# Fitting an antibody Fv to a bacterial PqqD family protein

This site on a bacterial PqqD family protein posed a mixed chemical problem. Leucines on a strand and a helix offered a nonpolar surface, but beside them lay acidic side chains and exposed backbone. A binder had to cover the first without stripping water from the others and leaving them unpaired.

Target sequence: MMKQDKYNFVLYIPEITHKQYRLNDEGKVILDLGLNPMKKLMGKLVNRQPISDIELDELSSSAWLNINGERSILDLARIQSEKTGDDIDESVRRIVQFIRYISKRGWIKFKGYKKN

Starting Fv: VH: QVQLQQSDAELVKPGASVKISCKASGYTKKFSGMHWAKQKPEQGLEWIGYILTSLGAAKYNEKFKGKATLTADKSSSTAYMQLNSLTSEDSAVYFCKRNERDHWGQGTTLTVSS VL: DIQMTQSPASLSVSVGETVTITCRASENINNNLAWYQQKQGKSPQLLVYAASNLADGVPSRFSGSGSGTQYSLKINSLQSEDFGSYYCQHIVQFPVTFGGGTRLEIK

Predicted starting complex, target first:
């Protein structure tokens, strides 16, 4: 049975490690990918700019800004559920998906977890 | 075309709290972010924090954690900053600023009597 | 935190002169730098965003340049309305920080 892994993960406490982020004109978070010189050169050779940053949508921007090294993934989901009016299960699904995405890229680390 | 109107100057006693407002006029859906800054007389600007006003997520300068609390009311297009446990070091002009280009409030002068 | 070192702190010049104000970031800010003008008793007004783009309504005598950690604001042929204080600001990470300012005074 795999149900326990999902709930255990939501007790983990993320902390931002990717400091290179800014806000666009709409207040959304833009994460800077930090292109190296070779990627920039390859973009010029094919007359295409390589992607140097990623704009988070409004919900993901809110989630990113709410990460403070004290809130668990579940806390982040509860906050988003309250602000959007979405049910908690939907908010948990979105937050877990977002956290896994940014964790895989090394933009956060997990400080610990809240006790059961 | 977008304007930020801040609340009036405040004169308060040490130890009190104050809540400064910043109302956006124009397009409320375009203004989902608000910065706050402090400026003591004849000194530079100091960033306090940022709030994503549509959803209330906020980040603070570490210096102002516990001092400042940022909130927003989407229905009235108004952002708020509460300053707690006031001392003379909190006497300053406080500005709100949109994340969009070139939109600052007029400033709110806070004087904490010593 | 990213520190913004702005120079000079003050400058005494005459109308018609050309002025350059510099701002150095303690780390690469990838042109995420703004310049503001603040006249005494007023709120700051944006002059330049993204290091080199003039804000709407800003006279062409203002220009921004630079990259990486080094940035400049140039004011050609100063006018009497240009006296006041100037600040740089980065917006690349939190906390957002400002330069210490440059006071531009009449000689």
């Amino acid at each position: 049975m795999m149900k326990q892994d999902k709930y255990n993960f939501v007790l983990y406490i993320p902390e931002i490690t990717h400091k290179q982020y800014r806000l666009n004109d709409e207040g959304k978070v833009i994460l800077d990918l930090g292109l190296n010189p070779m990627k920039k050169l390859m973009g010029k050779l094919v007359n295409r700019q390589p992607i140097s940053d990623i704009e988070l949508d409004e919900l993901s921007s809110s989630a990113w800004l709410n990460i403070n090294g004290e809130r668990s993934i579940l806390d982040l989901a509860r906050i988003q559920s309250e602000k959007t009016g979405d049910d908690i299960d939907e908010s948990v699904r979105r937050i877990v998906q977002f956290i896994r995405y940014i964790s895989k890229r090394g933009w956060i680390k997990f400080k610990g977890y809240k006790k059961n | 075309q977008v304007q930020l109107q801040q609340s009036d100057a405040e004169l308060v006693k040490p130890g009190a709290s104050v809540k400064i407002s910043c109302k956006a006029s124009g397009y409320t859906k375009k203004f989902s972010g608000m910065h706050w800054a402090k400026q003591k007389p004849e000194q530079g600007l100091e960033w306090i924090g940022y709030i994503l006003t549509s959803l209330g997520a906020a980040k603070y300068n570490e210096k102002f954690k516990g001092k400042a609390t940022l909130t927003a009311d989407k229905s009235s297009s108004t952002a708020y900053m509460q300053l707690n446990s006031l001392t003379s070091e909190d006497s300053a002009v406080y500005f709100c600023k949109r994340n969009e280009r070139d939109h600052w409030g007029q400033g709110t002068t806070l004087t904490v009597s010593s | 935190d990213i520190q913004m070192t702005q120079s000079p702190a003050s400058l005494s010049v005459s109308v018609g002169e050309t002025v350059t104000i510099t701002c150095r970031a303690s780390e690469n800010i990838n042109n995420n730098l703004a310049w503001y003008q603040q006249k005494q008793g007023k709120s700051p007004q944006l002059l330049v965003y993204a290091a080199s783009n003039l804000a709407d309504g800003v006279p062409s005598r203002f220009s921004g340049s630079g990259s990486g950690t080094q940035y400049s604001l140039k004011i050609n042929s100063l006018q009497s309305e240009d006296f006041g204080s100037y600040y740089c600001q980065h917006i690349v990470q939190f906390p957002v920080t400002f330069g210490g300012g440059t006071r531009l005074e009449i000689k």

Every structure and outcome below was computed, and nothing was measured. Numbering is sequential along each chain; binder residues are marked VH or VL, and unmarked residues belong to the target. Each step was compared with the working design, the best so far, and only superior variants were carried forward.

## Step 1. VH position 50

Arginine in place of VH Tyr50 was far inferior by the score. The tyrosine, in CDR-H2, had rested against Leu23 and Leu65 and hydrogen-bonded to the Gly27 backbone. The variant had no reliable predicted pose, perhaps because a charge suited those leucines poorly.

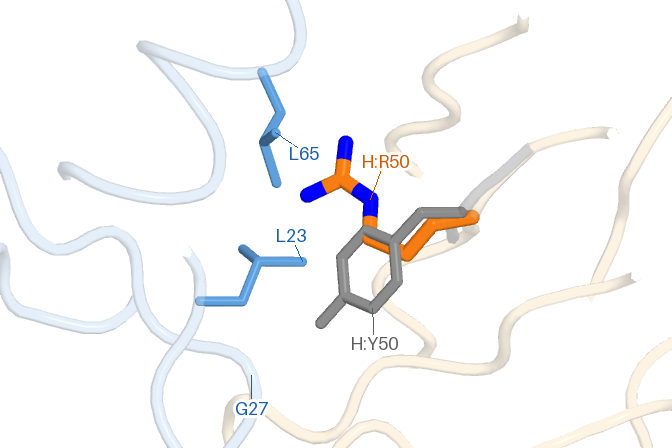
Arginine (orange) in place of VH Tyr50 (gray), overlaid on the earlier pose, with target Leu23, Gly27 and Leu65 in blue. These views use one predicted model apiece and draw its polar contacts as dashes; the discussion ignores those that don't recur across predictions.

## Step 2. VH positions 57 and 101

Asparagine in place of both VH Ala57 and VH Arg101 proved far inferior. The alanine had lain against Ser62 and Leu65, and the CDR-H3 arginine had formed a salt bridge with Asp25. The complex became uncertain, and either crowding or lost charge pairing could have been responsible.

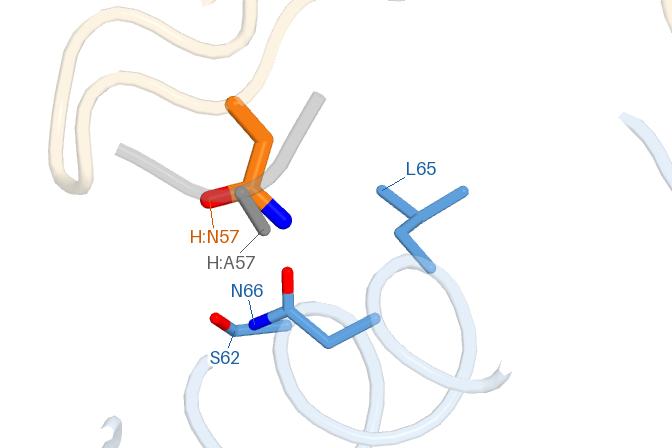
Asparagine in place of VH Ala57, beside target Ser62, Leu65 and Asn66.

## Step 3. VH position 50 and VL position 32

Asparagine in place of VH Tyr50, with phenylalanine in place of VL Asn32, scored as far inferior. No dependable pose emerged. VL Asn32 had only grazed Arg22, so removing the ring from the target leucines seemed the likelier cause.

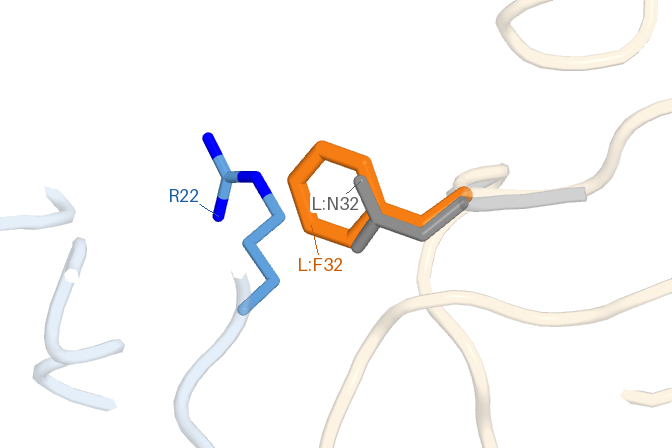
Phenylalanine in place of VL Asn32, overlaid on the earlier pose near target Arg22.

## Step 4. VH positions 50 and 52

With serine in place of VH Tyr50 and tyrosine in place of VH Leu52, the design was far inferior. The leucine had covered Gly27, Ser61, Ser62 and Leu65. The variant could not be placed reliably, suggesting that a ring elsewhere in CDR-H2 was no substitute for the original.

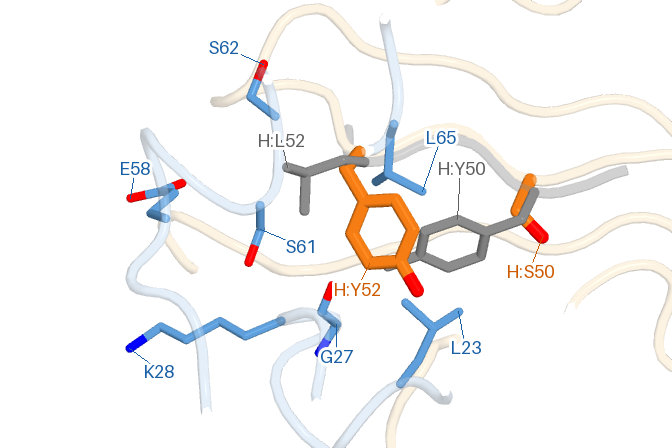
Serine in place of VH Tyr50 and tyrosine in place of VH Leu52, overlaid on the earlier pose near target Leu23, Gly27, Ser62 and Leu65.

## Step 5. VH positions 32 and 50

Threonine in place of VH Ser32 and tryptophan in place of VH Tyr50 gave a far inferior score. The serine had scarcely reached Glu26. Tryptophan was aromatic but bulkier than tyrosine and lacked its hydroxyl; without a trustworthy pose, that explanation remained tentative.

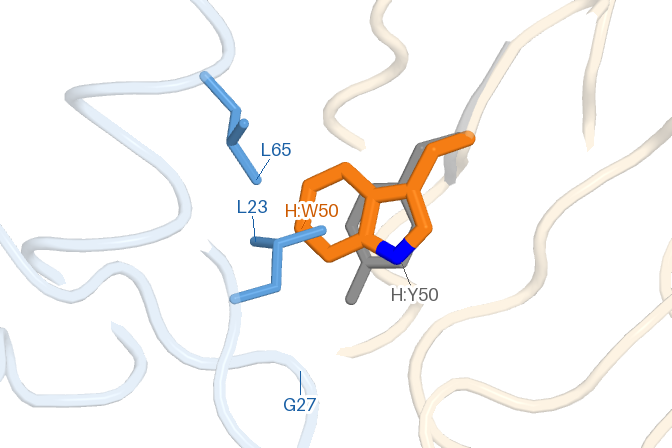
Tryptophan in place of VH Tyr50, overlaid on the earlier pose near target Leu23, Gly27 and Leu65.

## Step 6. VH position 54 and VL position 94

Arginine in place of VH Ser54, together with leucine in place of VL Phe94, was superior by the score, and both entered the working design. The serine's hydrogen bond to Glu58 gave way to packing and a salt bridge. In CDR-L3, leucine retained the contact with Tyr21 but not that with Leu23. Charge pairing plausibly helped, although neither mutation was tested alone.

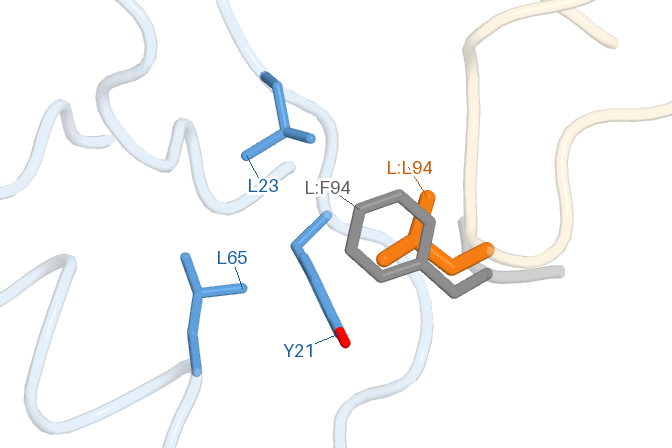
Leucine in place of VL Phe94, beside target Tyr21, Leu23 and Leu65.

## Step 7. VH positions 52 and 55

Asparagine in place of VH Leu52 and tyrosine in place of VH Leu55 produced an inferior design. Tyrosine preserved the contacts with Glu58, Leu59 and Ser62. Asparagine, however, merely brushed Gly27 and Leu65, whereas leucine had pressed against Ser62 and Leu65, so the helix was probably less well covered.

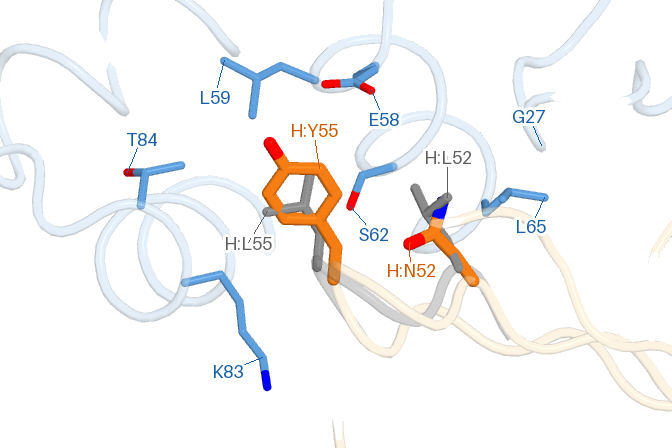
Asparagine in place of VH Leu52 and tyrosine in place of VH Leu55, near target Glu58, Leu59, Ser62 and Leu65.

## Step 8. VH position 55 and VL position 93

Phenylalanine in place of VH Leu55, with serine in place of VL Gln93, was far inferior. The leucine had fitted against the helix, and the glutamine against Lys19. No credible pose remained to distinguish the effect of added bulk from that of shortened reach.

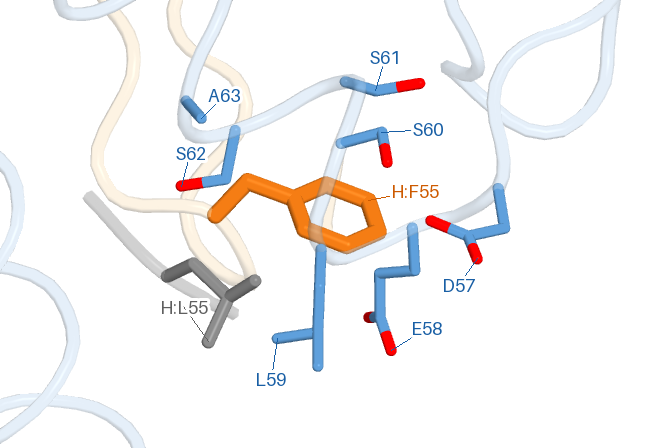
Phenylalanine in place of VH Leu55, overlaid on the earlier pose near target Glu58, Leu59 and Ser62.

## Step 9. VH position 50

By the score, leucine in place of VH Tyr50 was far inferior. Although leucine was chemically compatible with Leu23 and Leu65, the tyrosine's partners, the pose was unresolved. Nonpolar character alone apparently did not suffice.

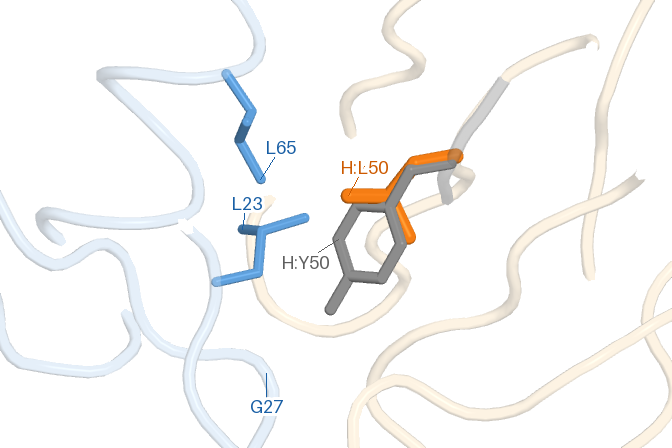
Leucine in place of VH Tyr50, overlaid on the earlier pose near target Leu23, Gly27 and Leu65.

## Step 10. VH position 50 and VL position 32

Methionine in place of VH Tyr50 and tyrosine in place of VL Asn32 were together inferior. The Fv adopted a different pose: methionine met Leu74 and Arg78 rather than Leu23 and Leu65, and the new tyrosine met Ile79. The original arrangement thus appeared to depend on VH Tyr50.

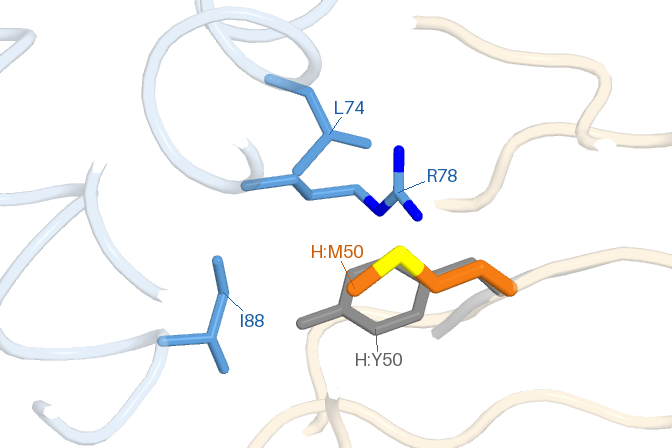
Methionine in place of VH Tyr50, with the old binder overlaid on the new pose near target Leu74, Arg78 and Ile88.

## Step 11. VL position 92

Glycine in place of VL Val92 was superior and was kept. In the working design, valine had only skimmed Gln20, Tyr21 and Arg22. Glycine restored a backbone-to-backbone hydrogen bond with Tyr21 seen in the starting complex, possibly because its flexibility let CDR-L3 settle against the strand.

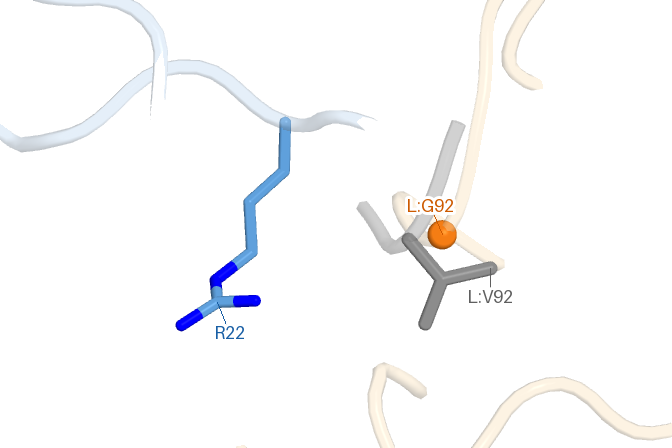
Glycine in place of VL Val92, beside target Arg22.

## Step 12. VH position 31 and VL position 91

Arginine in place of VH Phe31 and glutamine in place of VL Ile91 earned a superior score and joined the working design. The phenylalanine had lacked a consistent partner, whereas arginine formed a salt bridge with Glu58. Glutamine, like isoleucine, touched the strand only lightly, and VH Ser32 lost its packing against Glu26. The added charge was the likelier, though unproven, contributor.

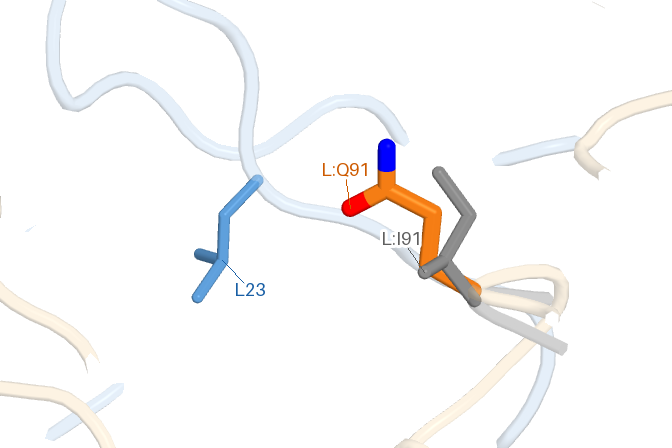
Glutamine in place of VL Ile91, beside target Leu23.

## Step 13. VH position 32

Arginine in place of VH Ser32 was inferior by the score. Serine had brushed the loop from Asp25 to Gly27. Arginine leaned on Glu26 without forming a salt bridge, while VH Arg31 lost its bridge to Glu58, so the mutation may have returned too little for what it displaced.

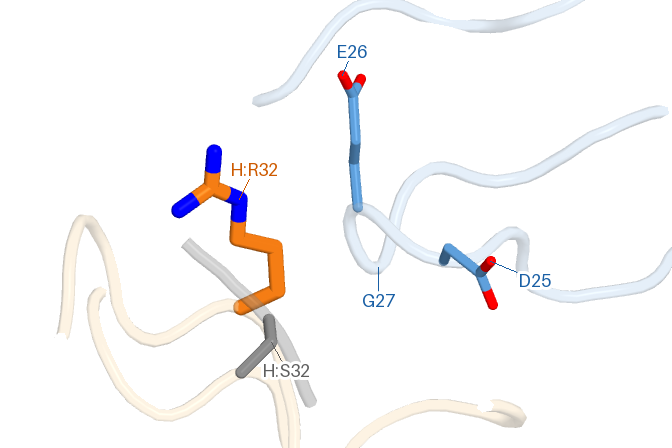
Arginine in place of VH Ser32, beside target Asp25, Glu26 and Gly27.

## Step 14. VH positions 32 and 100

Leucine in place of both VH Ser32 and VH Glu100 gave a superior variant, which became the working design. Where serine had made only glancing contact, VH Leu32 nestled against Glu26, Lys28 and Glu58 and formed a backbone-to-backbone hydrogen bond with Glu26. Charged side chains have nonpolar stems, which probably accommodated it.

VH Lys30 also reached Glu26, and VH Tyr50 regained its hydrogen bond to Gly27. In exchange, VH Leu100 gave up the glutamate's backbone hydrogen bond to Asp25 and only grazed Leu23. VH Arg31 lost its salt bridge, VH Leu52 its contact with Gly27, and VH Lys59 a hydrogen bond to Leu65.

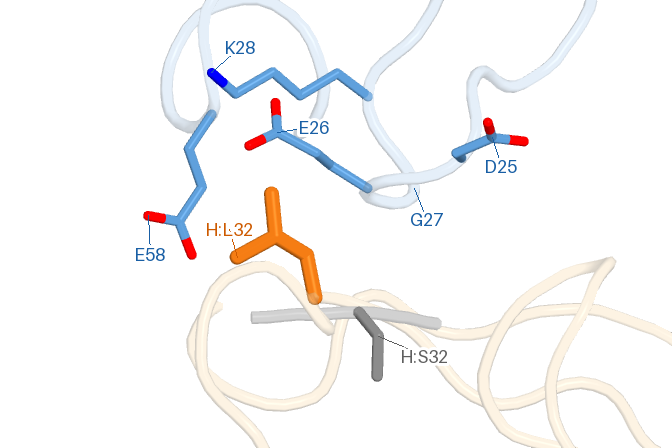
Leucine in place of VH Ser32, near target Glu26, Lys28 and Glu58.

## Step 15. VH positions 32 and 101

Serine in place of VH Leu32, with lysine in place of VH Arg101, scored as inferior. The leucine's packing and backbone bond disappeared, as did the hold of VH Tyr50 on Gly27. Lysine, despite its charge, did not maintain the salt bridge with Asp25.

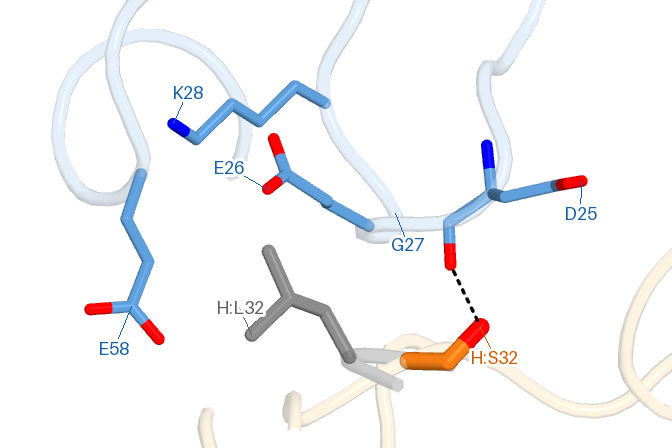
Serine in place of VH Leu32, near target Asp25, Glu26, Gly27, Lys28 and Glu58.

## Step 16. VL position 94

Tyrosine in place of VL Leu94 was far inferior. By then, leucine lay against Tyr21 and Leu23 and shared a backbone hydrogen bond with Tyr21. The variant had no convincing pose. Since phenylalanine had been accommodated earlier, the hydroxyl may have mattered more than the ring.

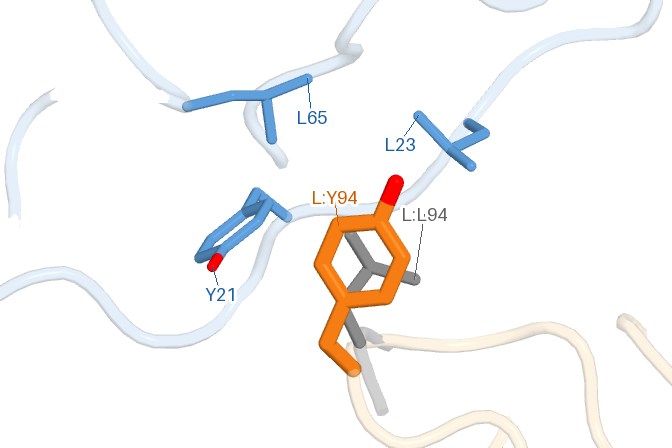
Tyrosine in place of VL Leu94, overlaid on the earlier pose near target Tyr21, Leu23 and Leu65.

## Step 17. VH position 32

On its own, serine in place of VH Leu32 was far inferior by the score. Serine hardly met Glu26, VH Lys30 lost that residue, and VH Tyr50 lost Gly27. A new hydrogen bond from VL Asn32 to Arg22 did not compensate. This isolated the leucine's value and suggested that it also positioned its neighbours. The contacts did not explain why step 15 had cost less.

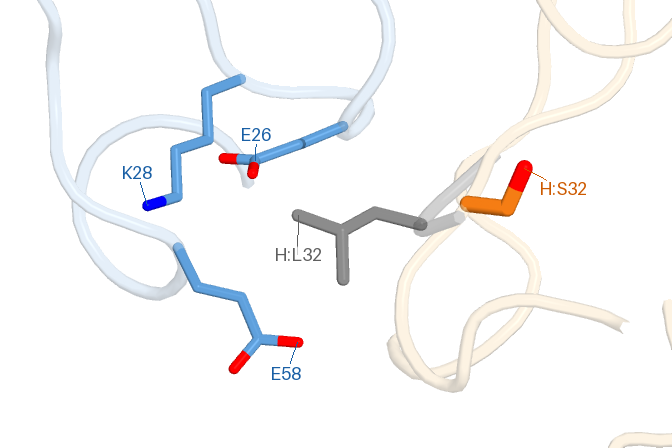
Serine in place of VH Leu32, beside target Glu26, Lys28 and Glu58.

## Step 18. VH positions 32 and 55

Serine in place of VH Leu32 and phenylalanine in place of VH Leu55 yielded a far inferior design. Serine hydrogen-bonded to Glu58 but lacked the leucine's packing, and VL Gln93 and VL Leu94 lost hydrogen bonds to the target backbone. Phenylalanine kept the helix contacts, so the serine alone might have accounted for the decline.

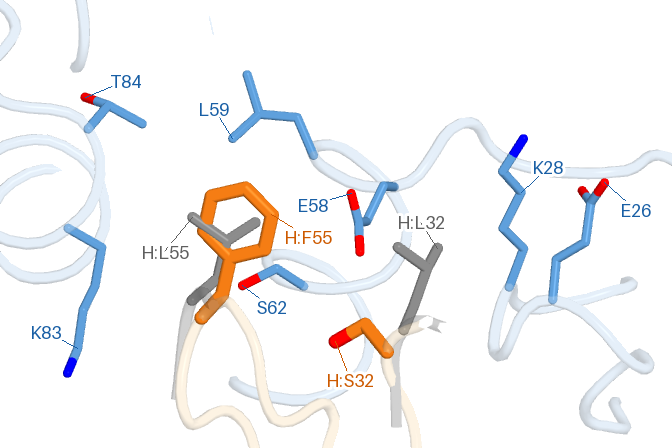
Serine in place of VH Leu32 and phenylalanine in place of VH Leu55, near target Glu26, Lys28, Glu58, Leu59 and Ser62.

## The final design and the target's preferences

The best design came from step 14 and was far superior to the start by the score. It carried VH Arg31, VH Leu32, VH Arg54, VH Leu100, VL Gln91, VL Gly92 and VL Leu94, and its interface was confidently predicted.

Final Fv: VH: QVQLQQSDAELVKPGASVKISCKASGYTKKRLGMHWAKQKPEQGLEWIGYILTRLGAAKYNEKFKGKATLTADKSSSTAYMQLNSLTSEDSAVYFCKRNLRDHWGQGTTLTVSS VL: DIQMTQSPASLSVSVGETVTITCRASENINNNLAWYQQKQGKSPQLLVYAASNLADGVPSRFSGSGSGTQYSLKINSLQSEDFGSYYCQHQGQLPVTFGGGTRLEIK

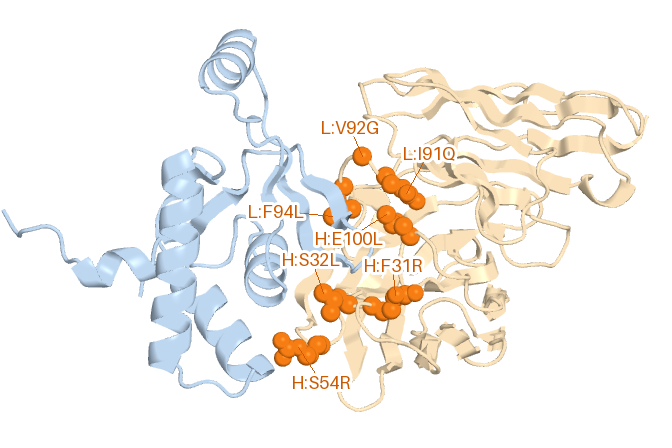
The final complex, with the target pale blue, the binder pale orange and side chains that differ from the start as orange spheres.

The predictions favored a nonpolar centre: tyrosine at VH 50 across Leu23, Gly27 and Leu65, leucine at VH 32 against Glu26 and Lys28, and leucines at VH 52 and VH 55, with a small VH Ala57, along the helix. Around it, they favored arginines at VH 54 and VH 101 facing Glu58 and Asp25, and glycine at VL 92 with leucine at VL 94 beside the Tyr21 strand. Single mutations supported the choices at VH 32, VH 50, VL 92 and VL 94; the rest relied on paired mutations and contacts. The predictions disfavored every tested replacement of VH Tyr50, serine or arginine at VH 32, tyrosine at VL 94 and, less certainly, aromatic rings at VH 52 or VH 55.